The target is a HEAT repeat domain-containing protein from Bacteroidota.

Target sequence: MPNTVKSKIQKKVQTIIELQSEIRKWKDKSEEGVSALIHRFEKTPRDEVSIYFIPYFTDDTFSKILIQIANTYKDNRKLQINVISALGNMISRYKLEETQEIYDYFKANMFKKGISAFVAIHLPYLKGFIAEEKPWDYFMSIHKMAPKKIAEEQFVAVIREHILEIPNDYRDDVISFLKQKKQAANNEGGKKYYQELIDKIEN

Starting binder sequence: DEEDMEDFISEFAGKYFDRINKILEKNDPDSPKTKKEIEKIKKEAYFVFKFLFGDDSDDYDNLFMSNLYRRVKSRIEFLQ

A model of the two together, with the target as the first chain:
């Protein structure tokens, strides 16, 4: 009797294996070819989380190859975004070991134009960043990044997660930002969501 | 472009999935308390998705559902 869930997962596992094999041969391929392979690699697990992906998403040697490729093609914006997203998700969802090399790669790109918002999605949750002395200087920079929709929602997320830890110097700016988000919301549920955050800060 | 928008929506939905998955890692998925918390987060994600992406959100409903709701369902089924 066919198992539709198992068959879908097996196809994705085989796709992941094939993509990793081709990416390991990156030096034999064009920049555009490697970029497309990495995009497919990042995209493949977007609708599924499975224990059967763990051996492939916790491979430290493969993670180093991704960083080597990214460092070779530093001006390829989409390649950087896909490497950042792949590594960030492999750490958060599959517990890939966060090495100093991975952390340094994220740090080197945290303000790079065109990719900084995607770094901001993952950097606050890396163990290297959690030890940072002034995290709110970075958090306050997030809402100014592009793409605006992603950056602003990440800023809302860090506000919510750190709502009892907002420095006095930034408090009024955070409240002003949340008021702007509340005003822009087009339904009562959205307006209530932002008002609850404002209330927690003010009270 | 269109490919960038799909990537943005996937990252957005992925953040909410990650929040739900942390709950599932530490709590019984069959517990009524856990189920209630997960439903609250799914509702929050959908409301924010609809007004963050505005008029465009109707074009991406299926992508959002795949990246959040189906993934959450799939994860719960594996925990059983």
């Amino acid at each position: 009797m066919p198992n539709t869930v198992k068959s879908k997962i097996q196809k994705k596992v085989q796709t992941i294996i094939e993509l990793q094999s081709e990416i390991r041969k990156w030096k034999d391929k064009s920049e555009e070819g490697v970029s497309a392979l990495i995009h497919r690699f990042e995209k493949t697990p977007r609708d599924e989380v499975s224990i059967y992906f763990i051996p492939y998403f916790t491979d430290d040697t493969f993670s180093k190859i991704l960083i080597q490729i990214a460092n070779t093609y530093k001006d390829n914006r989409k390649l950087q975004i896909n490497v950042i997203s792949a590594l960030g998700n492999m750490i958060s969802r599959y517990k890939l070991e966060e090495t100093q090399e991975i952390y340094d790669y994220f740090k080197a790109n945290m303000f790079k134009k065109g990719i900084s918002a995607f770094v901001a999605i993952h950097l606050p949750y890396l163990k290297g960043f959690i030890a940072e002395e002034k995290p709110w200087d970075y958090f306050m920079s997030i809402h100014k990044m592009a793409p605006k929709k992603i950056a602003e929602e990440q800023f809302v997320a860090v506000i919510r997660e750190h709502i009892l830890e907002i420095p006095n110097d930034y408090r009024d700016d955070v409240i002003s930002f949340l008021k702007q988000k509340k005003q822009a919301a087009n339904n009562e549920g959205g307006k209530k969501y932002y008002q609850e955050l404002i209330d927690k800060i003010e009270n | 472009d269109e490919e960038d928008m799909e990537d943005f929506i996937s990252e957005f939905a992925g953040k909410y999935f990650d929040r739900i998955n942390k709950i599932l890692e530490k709590n019984d998925p069959d517990s009524p308390k856990t189920k209630k918390e997960i439903e609250k987060i799914k509702k929050e994600a959908y409301f924010v998705f609809k007004f963050l992406f505005g008029d465009d959100s109707d074009d991406y409903d299926n992508l959002f559902m795949s990246n959040l709701y189906r993934r959450v369902k799939s994860r719960i089924e594996f925990l059983q």

All structures and outcomes here are computed predictions, and none has been tested by experiment.

## Glycine at position 7

Q: What does D7G do in the binder's first helix?

A: Predicted affinity decreases. D7 forms a salt bridge with target R46, whereas the glycine variant cannot be placed on the target with confidence. Glycine removes the charge and tends to loosen helices, and either could contribute.

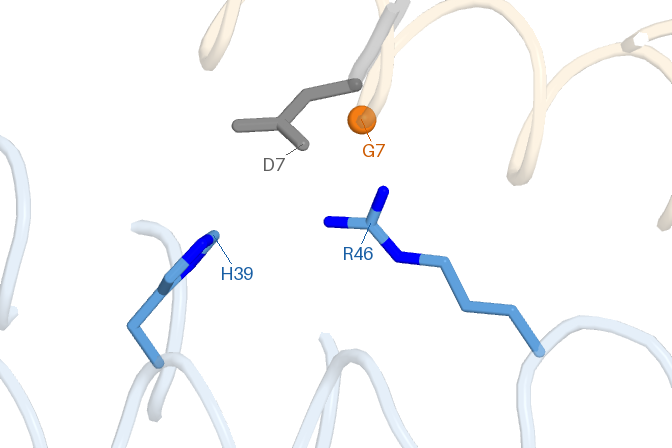
D7G near target H39 and R46, with the old side chain gray, the new one orange and target residues blue. Here and below, any dashes link polar atoms that lie close in one sampled model; some don't hold up in repeat predictions, and the text doesn't count them.

## Methionine at position 7

Q: What about D7M?

A: This variant is predicted to bind far better and becomes the parent sequence. Methionine gives up the salt bridge to lie against target E42, I81 and F118, and binder M5 gains contact with target I150. A flexible, nonpolar chain probably suits this partly greasy patch better than a short acid.

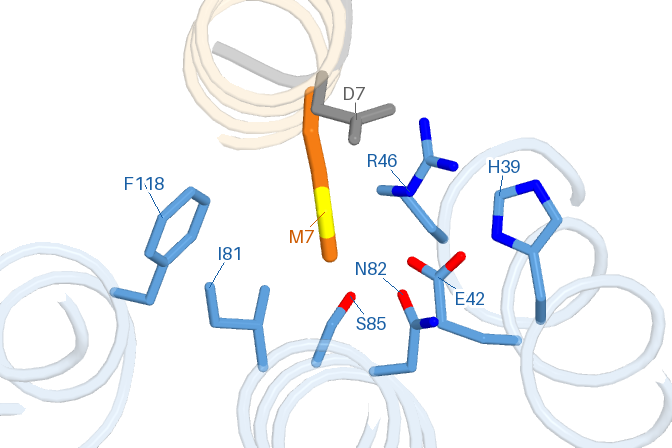
D7M with target E42, R46, I81 and F118.

## Positions 8 and 19

Q: How do F8W and R19D fare together in helix 1?

A: Predicted affinity falls. F8 nestles among target A117, F118, I121, P147 and I150. Tryptophan keeps only the isoleucines and adds E153, suggesting a poorer fit. D19 removes a like-charge pairing with target R160 but finds no lasting contact. Either mutation could be responsible.

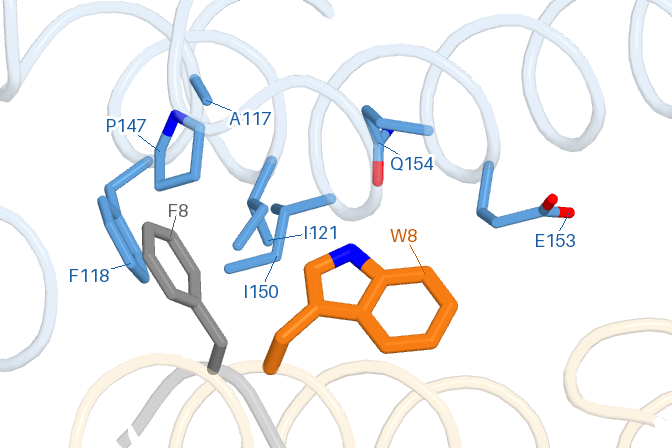
F8W with target A117, F118, I121, P147 and I150.

## Two leucines

Q: What happens with F12L in helix 1 and R71L in helix 3?

A: The pair is predicted to bind better, and both mutations join the parent sequence. L12 keeps target I150 and trades polar E153 and Q154 for I121. R71 loses its salt bridge to target D47 and hydrogen bond to the R46 backbone, leaving leucine against D47 and E48. Removing a positive charge near target R93 may help, though the two effects cannot be separated.

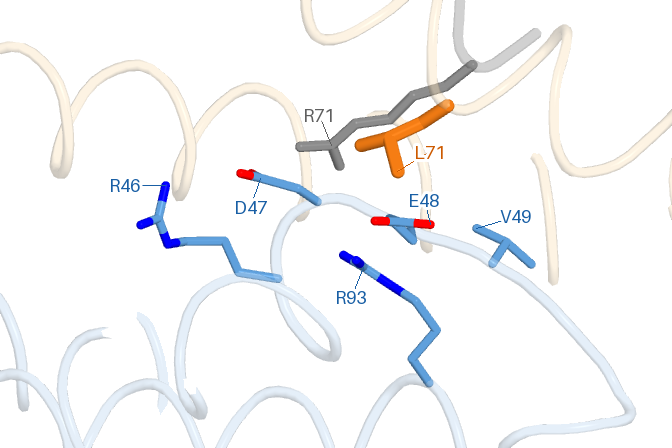
R71L with target R46, D47, E48 and R93.

## Positions 7 and 70

Q: What follows from M7W with R70K in helix 3?

A: Predicted affinity drops sharply. W7 keeps methionine's partners and adds target R46 and N82. K70 retains the salt bridge to target D47 but loses the hydrogen bond to its backbone. Binder D1 also loses its salt bridges to target R77 and K78, so the bulky ring may be displacing the start of the helix.

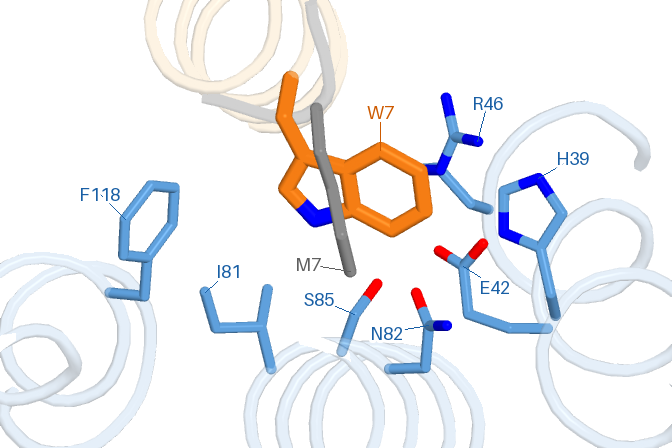
M7W with target E42, R46, I81, N82 and F118.

## Aspartate at position 11

Q: Does E11D, which shortens a helix 1 side chain by one carbon, matter?

A: Yes, it is predicted to bind worse. Both acids hydrogen-bond to target S85, N89 and H122 and touch I121, but aspartate no longer rests against R46. Glutamate's extra reach, or its greater preference for helices, may explain the difference.

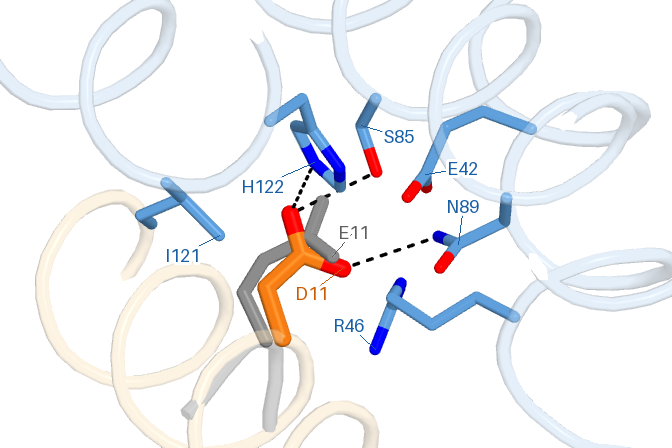
E11D with target R46, S85, N89, I121 and H122.

## Positions 15 and 25

Q: How does helix 1 respond to K15E with E25I?

A: Predicted affinity decreases. K15 lies along target I121 and Y125, whereas glutamate hydrogen-bonds to Y125 and Q154. I25 gives up a salt bridge to target K95 without replacing it. The new hydrogen bonds apparently do not make up for the combined losses.

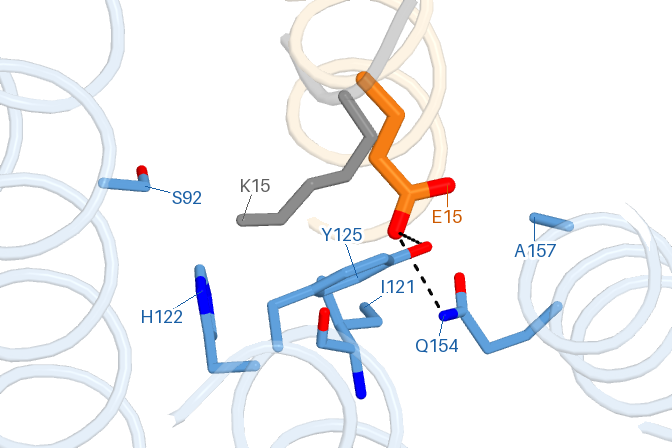
K15E with target I121, Y125 and Q154.

## Positions 10 and 75

Q: What is the effect of S10D in helix 1 with R75I in helix 3?

A: This variant is predicted to bind much worse. Serine's hydrogen bonds to target R46 and D47 give way to a salt bridge with R46, and I75 loses arginine's contact with target V49. Binder E11 and G14 also lose contacts with target R46 and R93, respectively. An added acid near target D47 may be costly, but R75I could matter too.

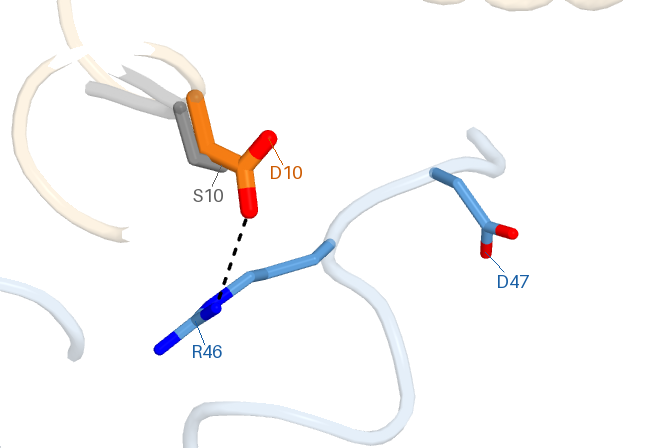
S10D with target R46 and D47.

## Positions 11 and 15

Q: What if the charges are removed with E11N and K15L?

A: Predicted affinity goes down. N11 avoids the like charge of target E42 and still hydrogen-bonds to S85 and N89, but loses H122. L15 keeps target Y125 and loses I121. Both shorter side chains reach fewer partners, which may outweigh any relief from repulsion.

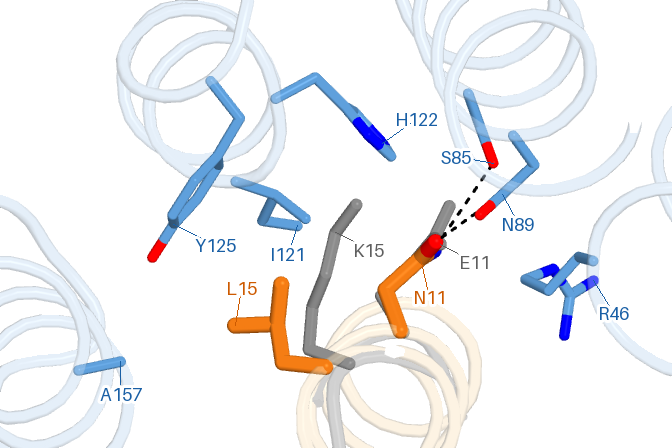
E11N and K15L with target S85, N89, I121, H122 and Y125.

## Positions 11 and 17

Q: What do E11P and F17L do to helix 1?

A: The variant is predicted to bind far worse, and its position on the target is uncertain. The parent sequence has E11's hydrogen bonds and F17's contacts with target V49 and R93. Proline cannot form those bonds and disrupts helices, making it the likelier cause, though it is not tested alone.

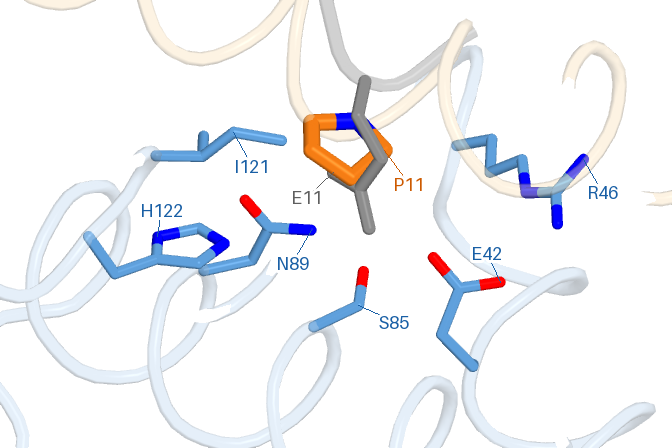
E11P with target S85, N89 and H122.

## Positions 70 and 78

Q: How do R70Y and F78E fare in helix 3?

A: Predicted affinity increases, and both mutations are carried forward. Position 70 trades its salt bridge to target D47 for hydrogen bonds to K12 and E48. Position 78 leaves target I9 to touch M1, S50 and I51, hydrogen-bonding to the I51 backbone. These new polar contacts may anchor the helix better, although neither mutation can take sole credit.

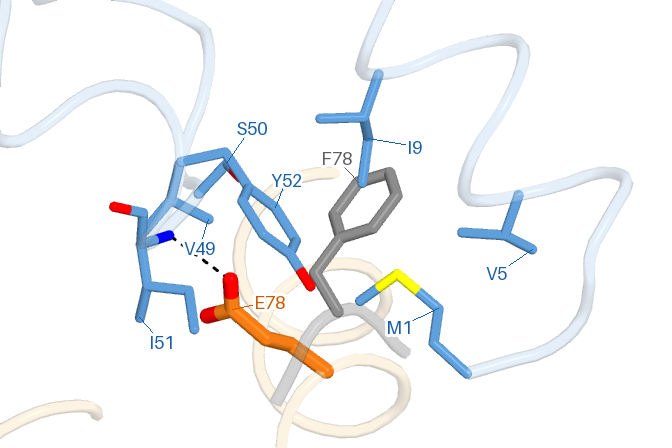
F78E with target M1, I9, S50 and I51.

## Positions 3 and 7

Q: What happens when E3D accompanies M7F in helix 1?

A: The pair is predicted to bind worse. E3 hydrogen-bonds to target H39 and forms a salt bridge with K78, while the shorter D3 only grazes K78. F7 keeps target E42, I81 and F118 but exchanges R46 for S85. Lost reach, a stiffer side chain or both could account for this.

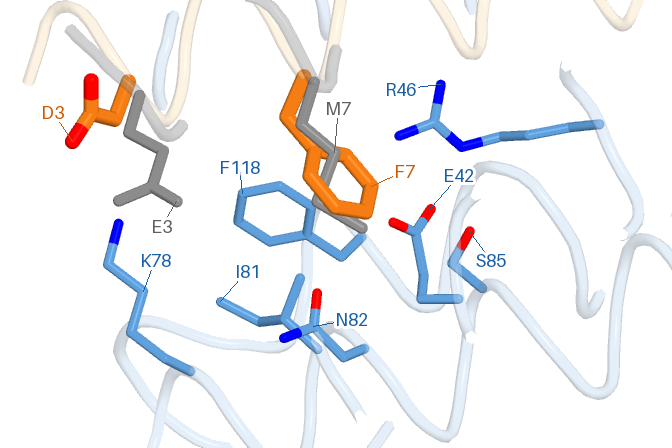
M7F and E3D with target E42, R46, K78, I81, S85 and F118.

## Positions 70 and 71

Q: What about Y70H with L71N?

A: Predicted affinity decreases steeply. H70 loses tyrosine's bonds to target K12 and E48 and makes no consistent contact. N71 hydrogen-bonds to the target D47 backbone but gives up leucine's packing against E48 and V49. Helix 1 loses contacts too, suggesting that this pair helps seat the whole binder.

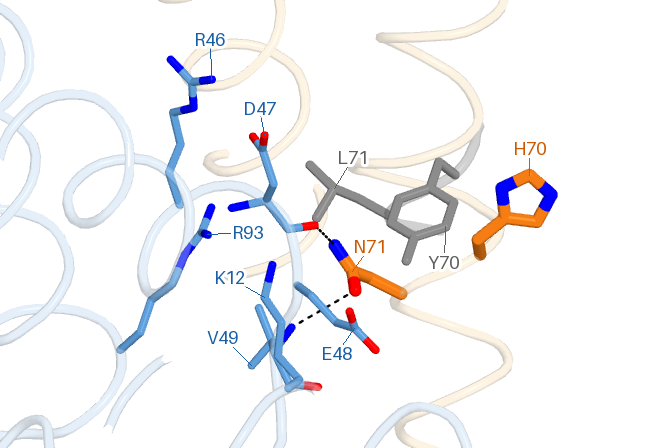
L71N and Y70H with target K12, D47, E48 and V49.

## Positions 18 and 19

Q: How does D18P with R19E turn out in helix 1?

A: It is predicted to bind much worse. P18 loses the salt bridge to target R93 and may distort the helix. E19 could in principle attract target R160, yet unlike R19 it holds no contact with it. Helix 2 gains some contacts, apparently too little to compensate.

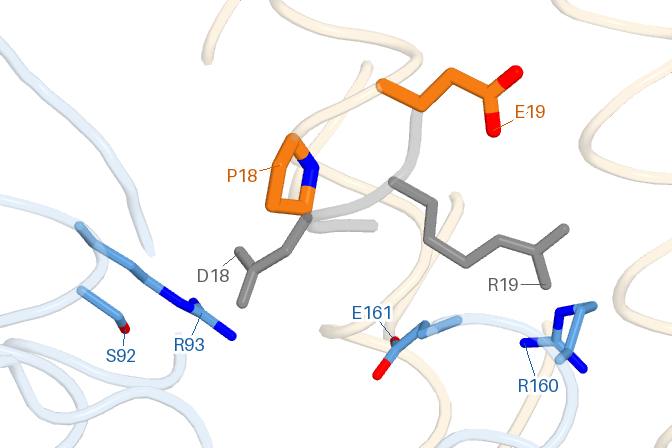
R19E and D18P with target R93 and R160.

## Leucine at position 8

Q: What does F8L do on its own?

A: Predicted affinity is essentially unchanged, and the parent sequence keeps F8. Leucine retains target A117, F118, P147 and I150, losing only I121. This pocket seems to need nonpolar bulk, but not necessarily a ring.

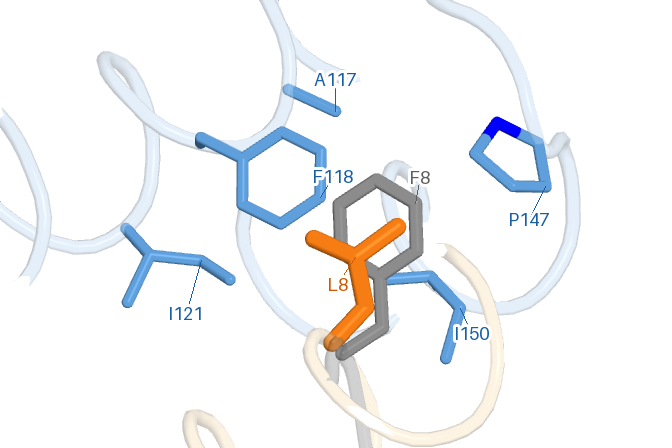
F8L with target A117, F118, I121, P147 and I150.

## What the predictions favor

The best design carries D7M, F12L, R70Y, R71L and F78E. It is predicted to bind far better than the start, with a confidently modelled interface.

Final binder sequence: DEEDMEMFISELAGKYFDRINKILEKNDPDSPKTKKEIEKIKKEAYFVFKFLFGDDSDDYDNLFMSNLYYLVKSRIEELQ

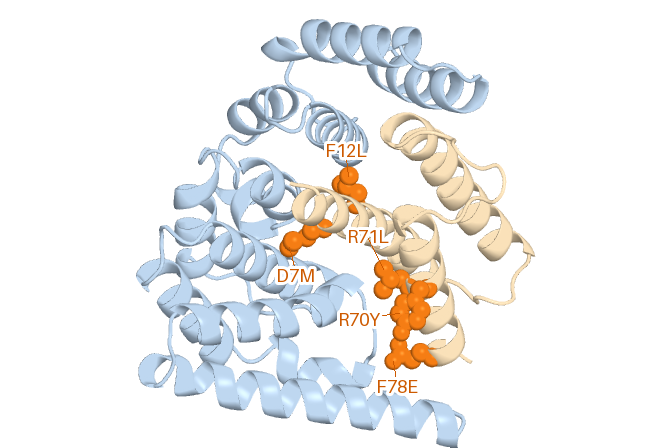
The final complex, with the target pale blue, the binder pale orange and the mutated side chains as orange spheres.

In helix 1, the predictions favor flexible, nonpolar methionine at position 7 against target I81 and F118, phenylalanine or leucine at 8, and glutamate at 11 reaching target S85, N89 and H122. Paired mutations give less direct support for E3, S10, L12, K15, F17 and D18.

In helix 3, the favored set is tyrosine at 70 bonding to target K12 and E48, leucine at 71 against V49, and glutamate at 78 meeting the I51 backbone. Helix 2 contributes E44, V48 and L52 around target K149, E153, R160 and Y193, but these are never varied.

The predictions argue against glycine at 7 and a shorter acid at 11. Less certainly, they disfavor proline within helix 1, aromatic rings at 7, tryptophan at 8, and acids at 10 or 19 placed simply to face a target arginine.